# Designing a minibinder against FlgN

The target is the flagellar protein FlgN from Planctomycetaceae: MRTTDGRQRLGALIESFHDLQERLQTLLDAKWAALVGSRLEEADALLPREESLVRQLQAKAAEREDFLRAEKLRGSRGESLLDLAREWGEDELISLAEEARRQAGELQQFSWRMWILTQRGIRHLDLVVDAVARGGLQAPTYDGPAGSGNVVRTQSALLDVSL

The starting design is an 86-residue minibinder: MSKEELKKVASIYVFLLVDLAQQYQLLAFFFKFFYDDDDDEEEKEKLLEMLRKMKEEIIKIAEEIKESDDDGKDEIDEILEFLREA

Predicted starting complex, target first:
């Protein structure tokens, strides 16, 4: 038999992870759109808030670990919030914990895509810088006129380099 | 390139490096979040190796940028310190 405080804390933890993860998803969606649209100042402005959300997630994870440890000392056998919800027969918390786990998986996949996009941006910038450094030795190849000393544009809208 | 154009390019590199480091941090966090499940130990080891390689790649890129950009060295050193502590 769990205490009323333990049930309330379990629910609060699961809800907090869900809330933080939803806020992070919204922010990452906005950052993705800014990066794809070459609105780099907009994307840069989101980084401090992203860092804050990640720090809040890390702090909540520490709270989770403390809670699980305390419940293990009280005789619980669960090793996750979902395990505890199942052990205690809390159907509403089971559903919420399953949703939070699914959401975390989606965020993991989105972060992987963001990593790839950012890496391609770095590689693209490397190529542009190298082409400019070699412009006096090799003529660039293009299908149409490009503004001299102006913004270098590509079909990938990840980078917008103004010259 | 003009001096101003070089500074703008350097700031873009630093921004992209910060973004890369933040995505590494998120991936590491969510992998650790799932690591406590009863997953295949061999798959877990492969994922940890992937994370190690990503961290090494970030450090390599940061050091290359630092060698070519005197103005951004302090920001890059902060990123490198963060990664070593993470």
């Amino acid at each position: 038999m769990r205490t009323t405080d333990g049930r309330q804390r379990l629910g609060a933890l699961i809800e907090s992870f869900h809330d933080l993860q939803e806020r992070l998803q919204t922010l990452l969606d906005a950052k993705w759109a800014a990066l794809v649209g070459s609105r780099l100042e907009e994307a840069d402005a989101l980084l401090p808030r992203e860092e804050s959300l990640v720090r809040q997630l890390q702090a909540k994870a520490a709270e989770r670990e403390d809670f699980l440890r305390a419940e293990k000392l009280r005789g619980s056998r669960g090793e996750s919030l979902l395990d505890l919800a199942r052990e205690w027969g809390e159907d509403e918390l089971i559903s919420l914990a399953e949703e939070a786990r699914r959401q975390a998986g989606e965020l993991q996949q989105f972060s992987w895509r963001m990593w790839i996009l950012t890496q391609r941006g770095i590689r693209h910038l490397d190529l542009v810088v190298d082409a400019v450094a070699r412009g006096g030795l090799q003529a660039p190849t293009y299908d149409g006129p490009a503004g001299s000393g102006n913004v270098v544009r590509t079909q990938s809208a990840l980078l917008d380099v103004s010259l | 390139m003009s001096k101003e154009e070089l500074k703008k390019v350097a700031s873009i590199y630093v921004f992209l490096l910060v973004d890369l480091a933040q995505q590494y941090q998120l991936l590491a966090f969510f992998f650790k979040f799932f690591y406590d499940d009863d997953d295949d130990e061999e798959e877990k080891e492969k994922l940890l190796e992937m994370l190690r390689k990503m961290k090494e790649e970030i450090i390599k890129i940061a050091e290359e940028i630092k060698e070519s950009d005197d103005d951004g060295k302090d920001e890059i050193d902060e990123i490198l310190e963060f990664l070593r502590e993470a």

The site is largely helical. The binder's first helix lies along a surface that mixes nonpolar target residues, such as L24, L35, I122 and L125, with charged ones, such as K31, E50 and D126. Its second helix meets the target around W112 and W115.

All structures here are predictions, and every change in binding is a computer's assessment of them, not a measurement. Each variant makes one or more swaps in the binder and is compared with the incumbent, the best design so far.

## Y13S

In the binder's first helix, Y13 rests against the target's L125 and D126, hydrogen bonding to D126 and its backbone. It would seem from the prediction that Y13S leaves affinity lower.

Serine only grazes L125 and loses the bonds to D126. It is probably too short to replace either the tyrosine's ring or its far-reaching hydroxyl.

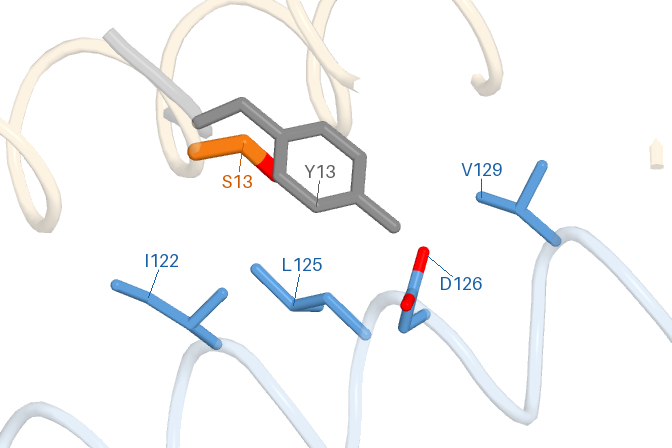
Y13S, with the old side chain in gray, the new one in orange and target residues I122, L125, D126 and V129 in blue. The close-ups each come from a single predicted structure, whose polar contacts are dashed; the discussion ignores those that don't recur across predictions.

## Q23A

Q23, midway along the first helix, hydrogen bonds to the target's E50 and touches M114 and W115. With the incumbent as the baseline, Q23A raises predicted affinity.

Alanine gives up the hydrogen bond but keeps M114 and W115, and the binder's Y24 now reaches W115 too. A small, helix-favoring residue may let this surface seat better, while the glutamine's bond may not have repaid the cost of shedding water. A23 is carried forward.

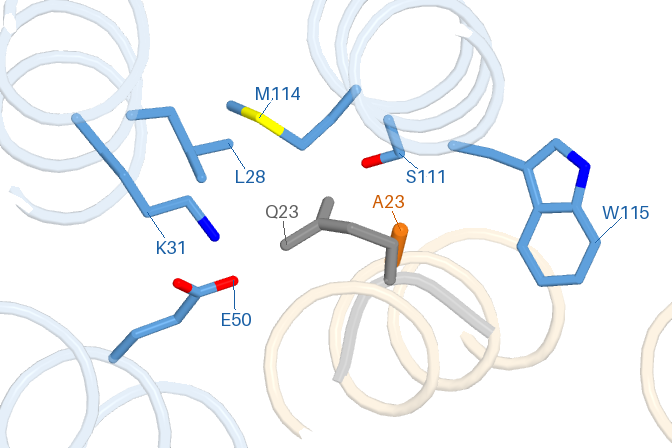
Q23A, with target residues including E50, M114 and W115.

## L20M

One turn earlier, L20 lies against the target's W115, T118 and Q119. The L20M variant is predicted to bind less tightly than the incumbent.

Methionine keeps these neighbors and adds I122, although the binder's Y24 loses W115. Extra reach is no guarantee of a better fit: methionine's flexible chain may cost more to hold still than leucine's.

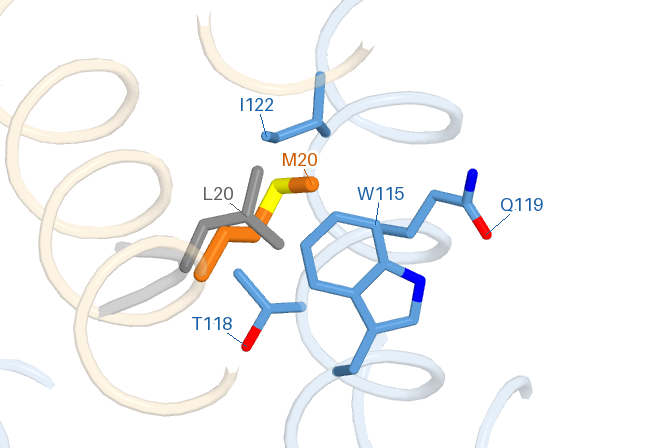
L20M, with target residues W115, T118, Q119 and I122.

## M50R

M50, in the second helix, leans on the target's W112. In the model, M50R appears to leave affinity lower.

Arginine still meets W112, but the binder's Y24 loses W115 and its I61 loses I122. A charge that finds no acidic target partner may suit this aromatic patch less well than methionine does.

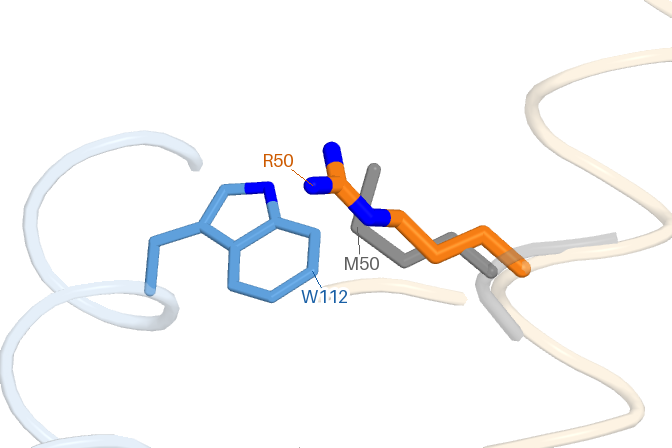
M50R, with target residue W112.

## F33V and F34W

Near the end of the first helix, F33 touches the target's R64 and A104, while F34 touches A104, G105 and Q108. Relative to the incumbent, the paired swaps raise predicted affinity.

V33 meets the target's F17, and its backbone hydrogen bonds to R64. W34 spreads across F17, A97, A100, R101 and A104, hydrogen bonding to Q21 and, through its backbone, to R101. Tryptophan offers a broad ring with a polar NH, and the smaller valine may make room for it. Neither swap is tested alone, so the credit belongs to the pair, and both are carried forward.

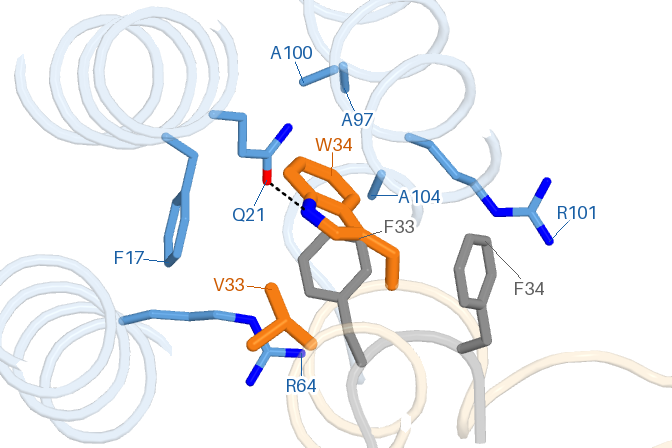
F33V and F34W, with target residues including F17, Q21, R64, R101 and A104.

## D37Q

D37, in the loop after the first helix, hydrogen bonds to the target's S80 and sits near the like-charged D83. The D37Q variant is expected to bind about as tightly as the incumbent.

Glutamine brushes E79 and S80, and the binder's D38 gains a salt bridge with the target's R101. Losing the hydrogen bond may offset these gains and the relief from repulsion. D37 stays.

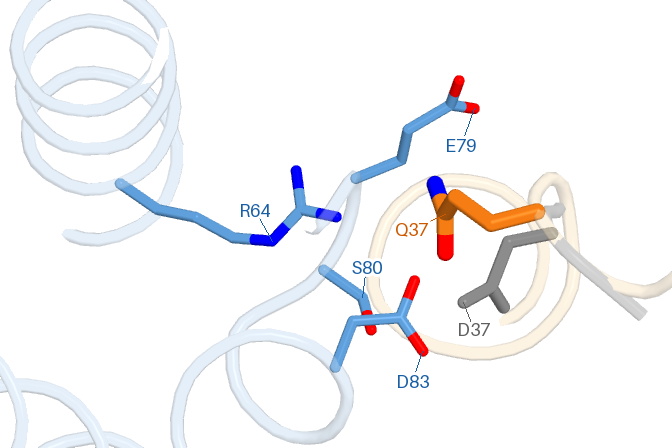
D37Q, with target residues including E79, S80 and D83.

## Q22K

The first helix's Q22 lies against the target's E50. It would seem that Q22K leaves predicted affinity about where it was.

Lysine touches both E50 and E51 but forms no salt bridge. Opposite charges that are merely close may gain little when water competes for them. Q22 stays.

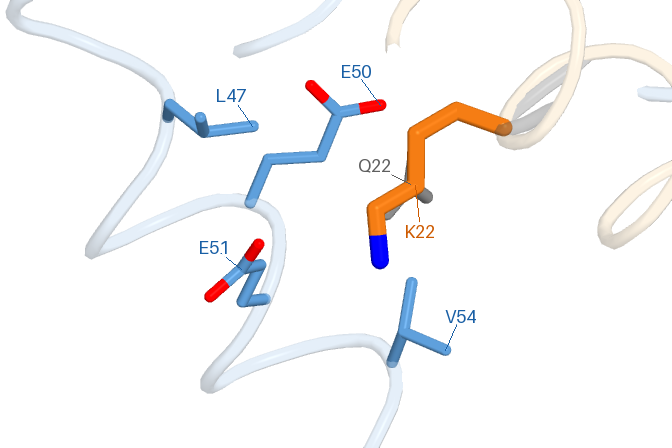
Q22K, with target residues L47, E50, E51 and V54.

## F15Q and F31E

Both positions are in the first helix. F15 nestles among the target's L35, L40, A43, D44 and L47, whereas F31 only skims Q108. Against the incumbent, these swaps sharply lower predicted affinity.

Q15 touches D44 and hydrogen bonds to the backbone of L40, and E31 hydrogen bonds to Q108. The binder's D19 also loses its hold on the target's T118. New polar bonds probably cannot replace a ring in a mostly nonpolar pocket, though the double swap prevents us from blaming F15Q alone.

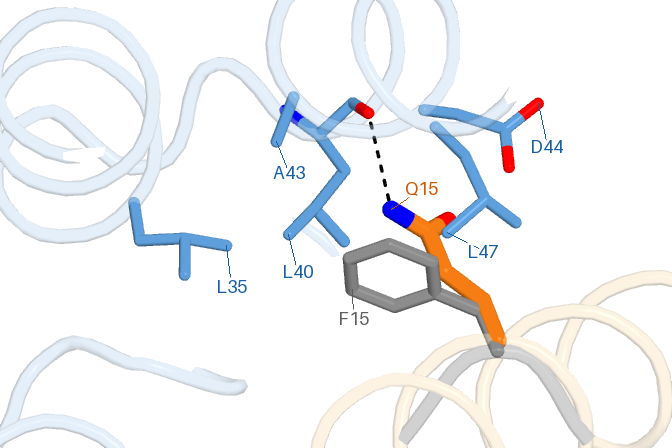
F15Q, with target residues L35, L40, A43, D44 and L47.

## Q25M and E57R

Q25, in the first helix, touches the target's V54. E57, in the second, lies against W115 and hydrogen bonds to Q119. The variant with both swaps is modelled to bind about as tightly as the incumbent.

M25 finds no consistent partner, and R57 keeps W115 without the Q119 bond. The lost contacts may matter little, or the swaps may offset each other. Neither is kept.

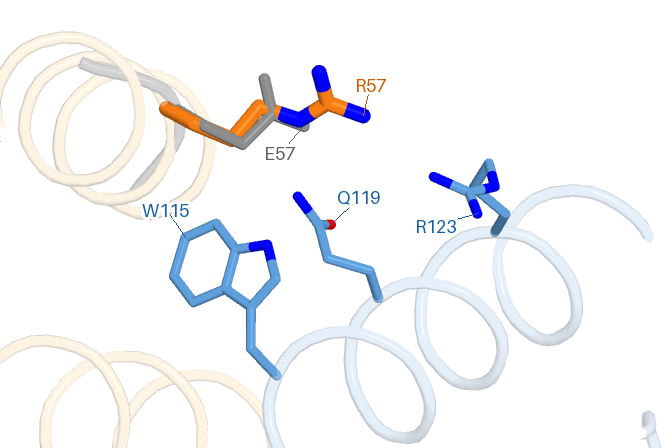
E57R, with target residues W115, Q119 and R123.

## Y13I and F30P

Y13 meets the target's L125 and hydrogen bonds to D126. Farther along the same helix, F30 sits among Q21, L24, A104, L107 and Q108. Together, the swaps appear to leave predicted affinity far lower.

I13 keeps L125 but cannot bond to D126 as tyrosine does. P30 retains only A104 and Q108, and the neighboring binder residue F29 loses Q58 and A61. Proline lacks the backbone NH that a helix needs, so it may distort the helix as well as vacate a pocket. The two effects cannot be separated here.

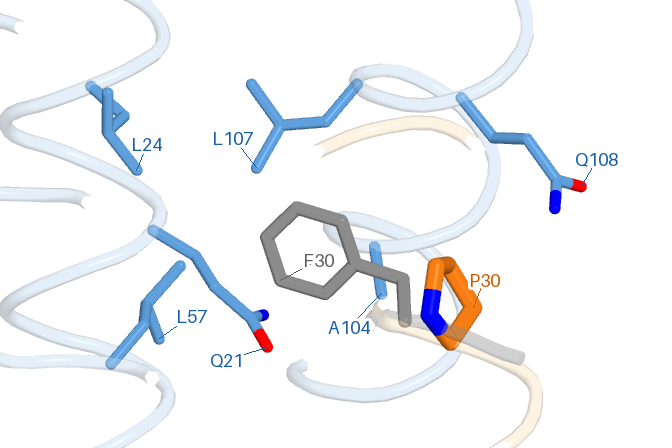
F30P, with target residues including Q21, L24, A104, L107 and Q108.

## L27A

L27, in the first helix, contacts the target's Q108, S111 and W112, and its backbone hydrogen bonds to Q108. With the incumbent as the baseline, L27A keeps predicted affinity roughly level.

Alanine preserves the backbone bond and the W112 contact. The binder also shifts, gaining the target's P140 and Y142 while losing L35 from beside its F15. These trades may cancel, so the result does not prove that leucine contributes nothing. L27 stays.

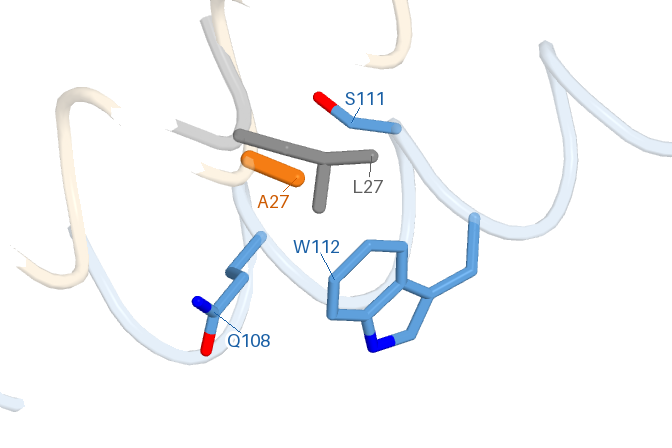
L27A, with target residues Q108, S111 and W112.

## L16T

L16, in the first helix, fits against the target's T118, I122 and L158. The L16T variant is predicted to bind less tightly than the incumbent.

Threonine keeps T118 and I122 but loses L158, and the binder's L20 parts from I122. Shorter, more polar and less comfortable in a helix, threonine probably fills this space poorly.

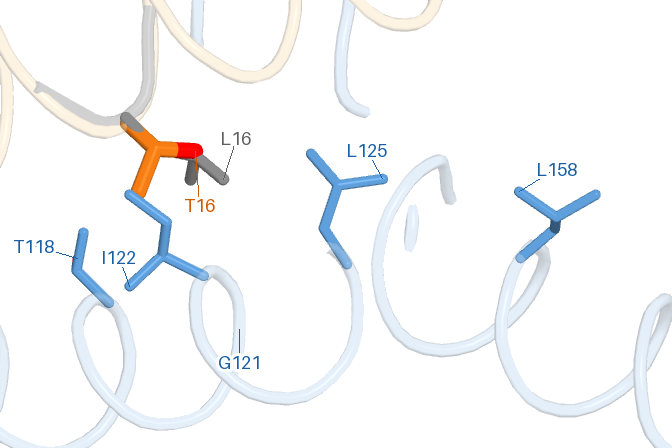
L16T, with target residues including T118, I122 and L158.

## L26F

The first helix's L26 sits against the target's L24 and L28. It would seem that L26F leaves computed affinity essentially unchanged.

The ring keeps both leucines and adds V54, while contacts with the target's L47 and Q58 lapse elsewhere. The patch apparently accepts either nonpolar side chain without rewarding extra bulk. L26 stays.

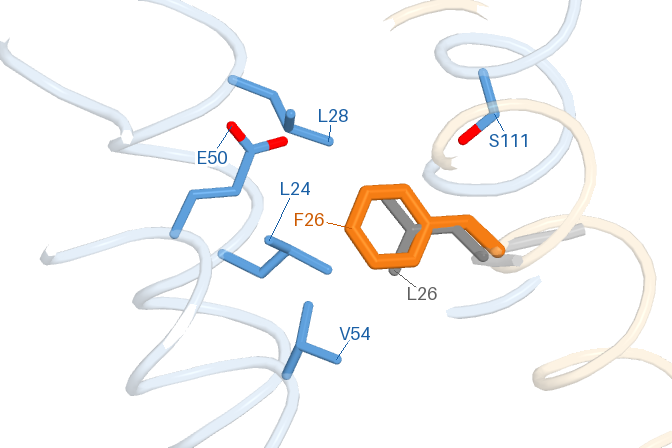
L26F, with target residues including L24, L28 and V54.

## I58T

I58, in the second helix, rests on the target's W115. Compared with the incumbent, I58T raises predicted affinity.

Threonine hydrogen bonds to W115, plausibly pairing its hydroxyl with the ring NH. The binder shifts as well: its Y13 reaches the target's I122, and its Q22 bonds to E50 and touches L158. The gain may reflect both the new bond and this reseating. Unlike at position 16, the threonine here finds a polar partner on the target. T58 is carried forward.

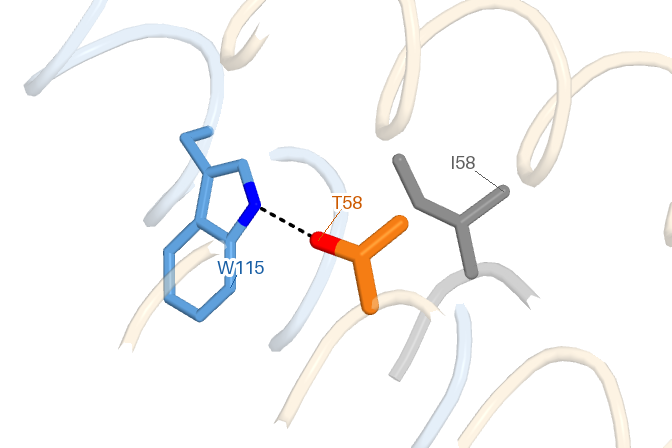
I58T, with target residue W115.

## Y13S with T58 in place

Y13 now contacts the target's I122 and L125 and still hydrogen bonds to D126. The Y13S variant is expected to bind less tightly than the incumbent.

Serine scarcely reaches I122 or L125, the D126 bonds vanish, and the binder's E64 ends up near the like-charged D126. The same result in two backgrounds suggests that tyrosine's size and reach matter here.

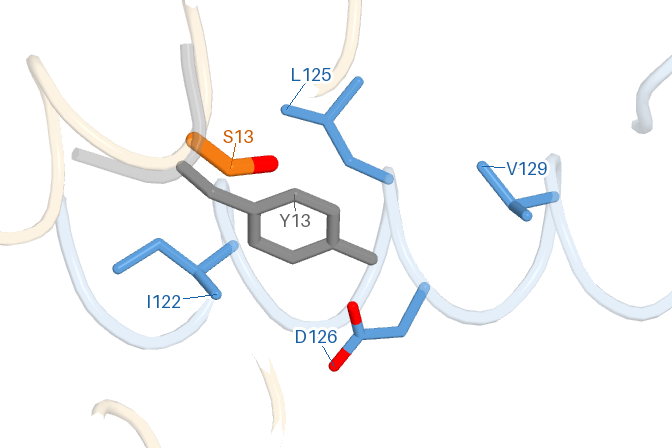
Y13S, with target residues I122, L125, D126 and V129.

## The resulting design

The best design overall carries Q23A, F33V, F34W and I58T: MSKEELKKVASIYVFLLVDLAQAYQLLAFFFKVWYDDDDDEEEKEKLLEMLRKMKEETIKIAEEIKESDDDGKDEIDEILEFLREA

It is predicted to bind far better than the starting design, and its interface is modelled with confidence.

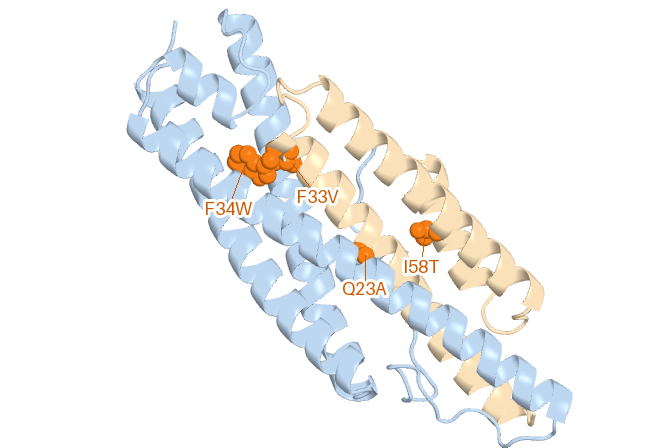
The final complex, with the target in pale blue, the binder in pale orange and side chains that differ from the start as orange spheres.

## What FlgN wants from a binder

The predictions favor a long first helix with large side chains at key positions: tyrosine at 13 to reach the target's L125 and D126, and leucines at 16 and 20 along its T118 face. Phenylalanines at 15 and 30 also seem worth keeping, although each is replaced only alongside another swap. Valine at 33 with tryptophan at 34 suits the region around the target's F17, Q21 and R101.

Around the target's W115, the predictions favor small residues: alanine at binder position 23 and a hydrogen-bonding threonine at 58. Methionine at 50 is preferred to arginine beside W112. Binder positions 22, 26, 27 and 37 tolerate the swaps tried without a predicted gain.

The models argue against shortening the side chains at 13 and 16 or trading leucine for methionine at 20. More tentatively, they disfavor polar residues in the pocket around position 15 and proline within the binding helix.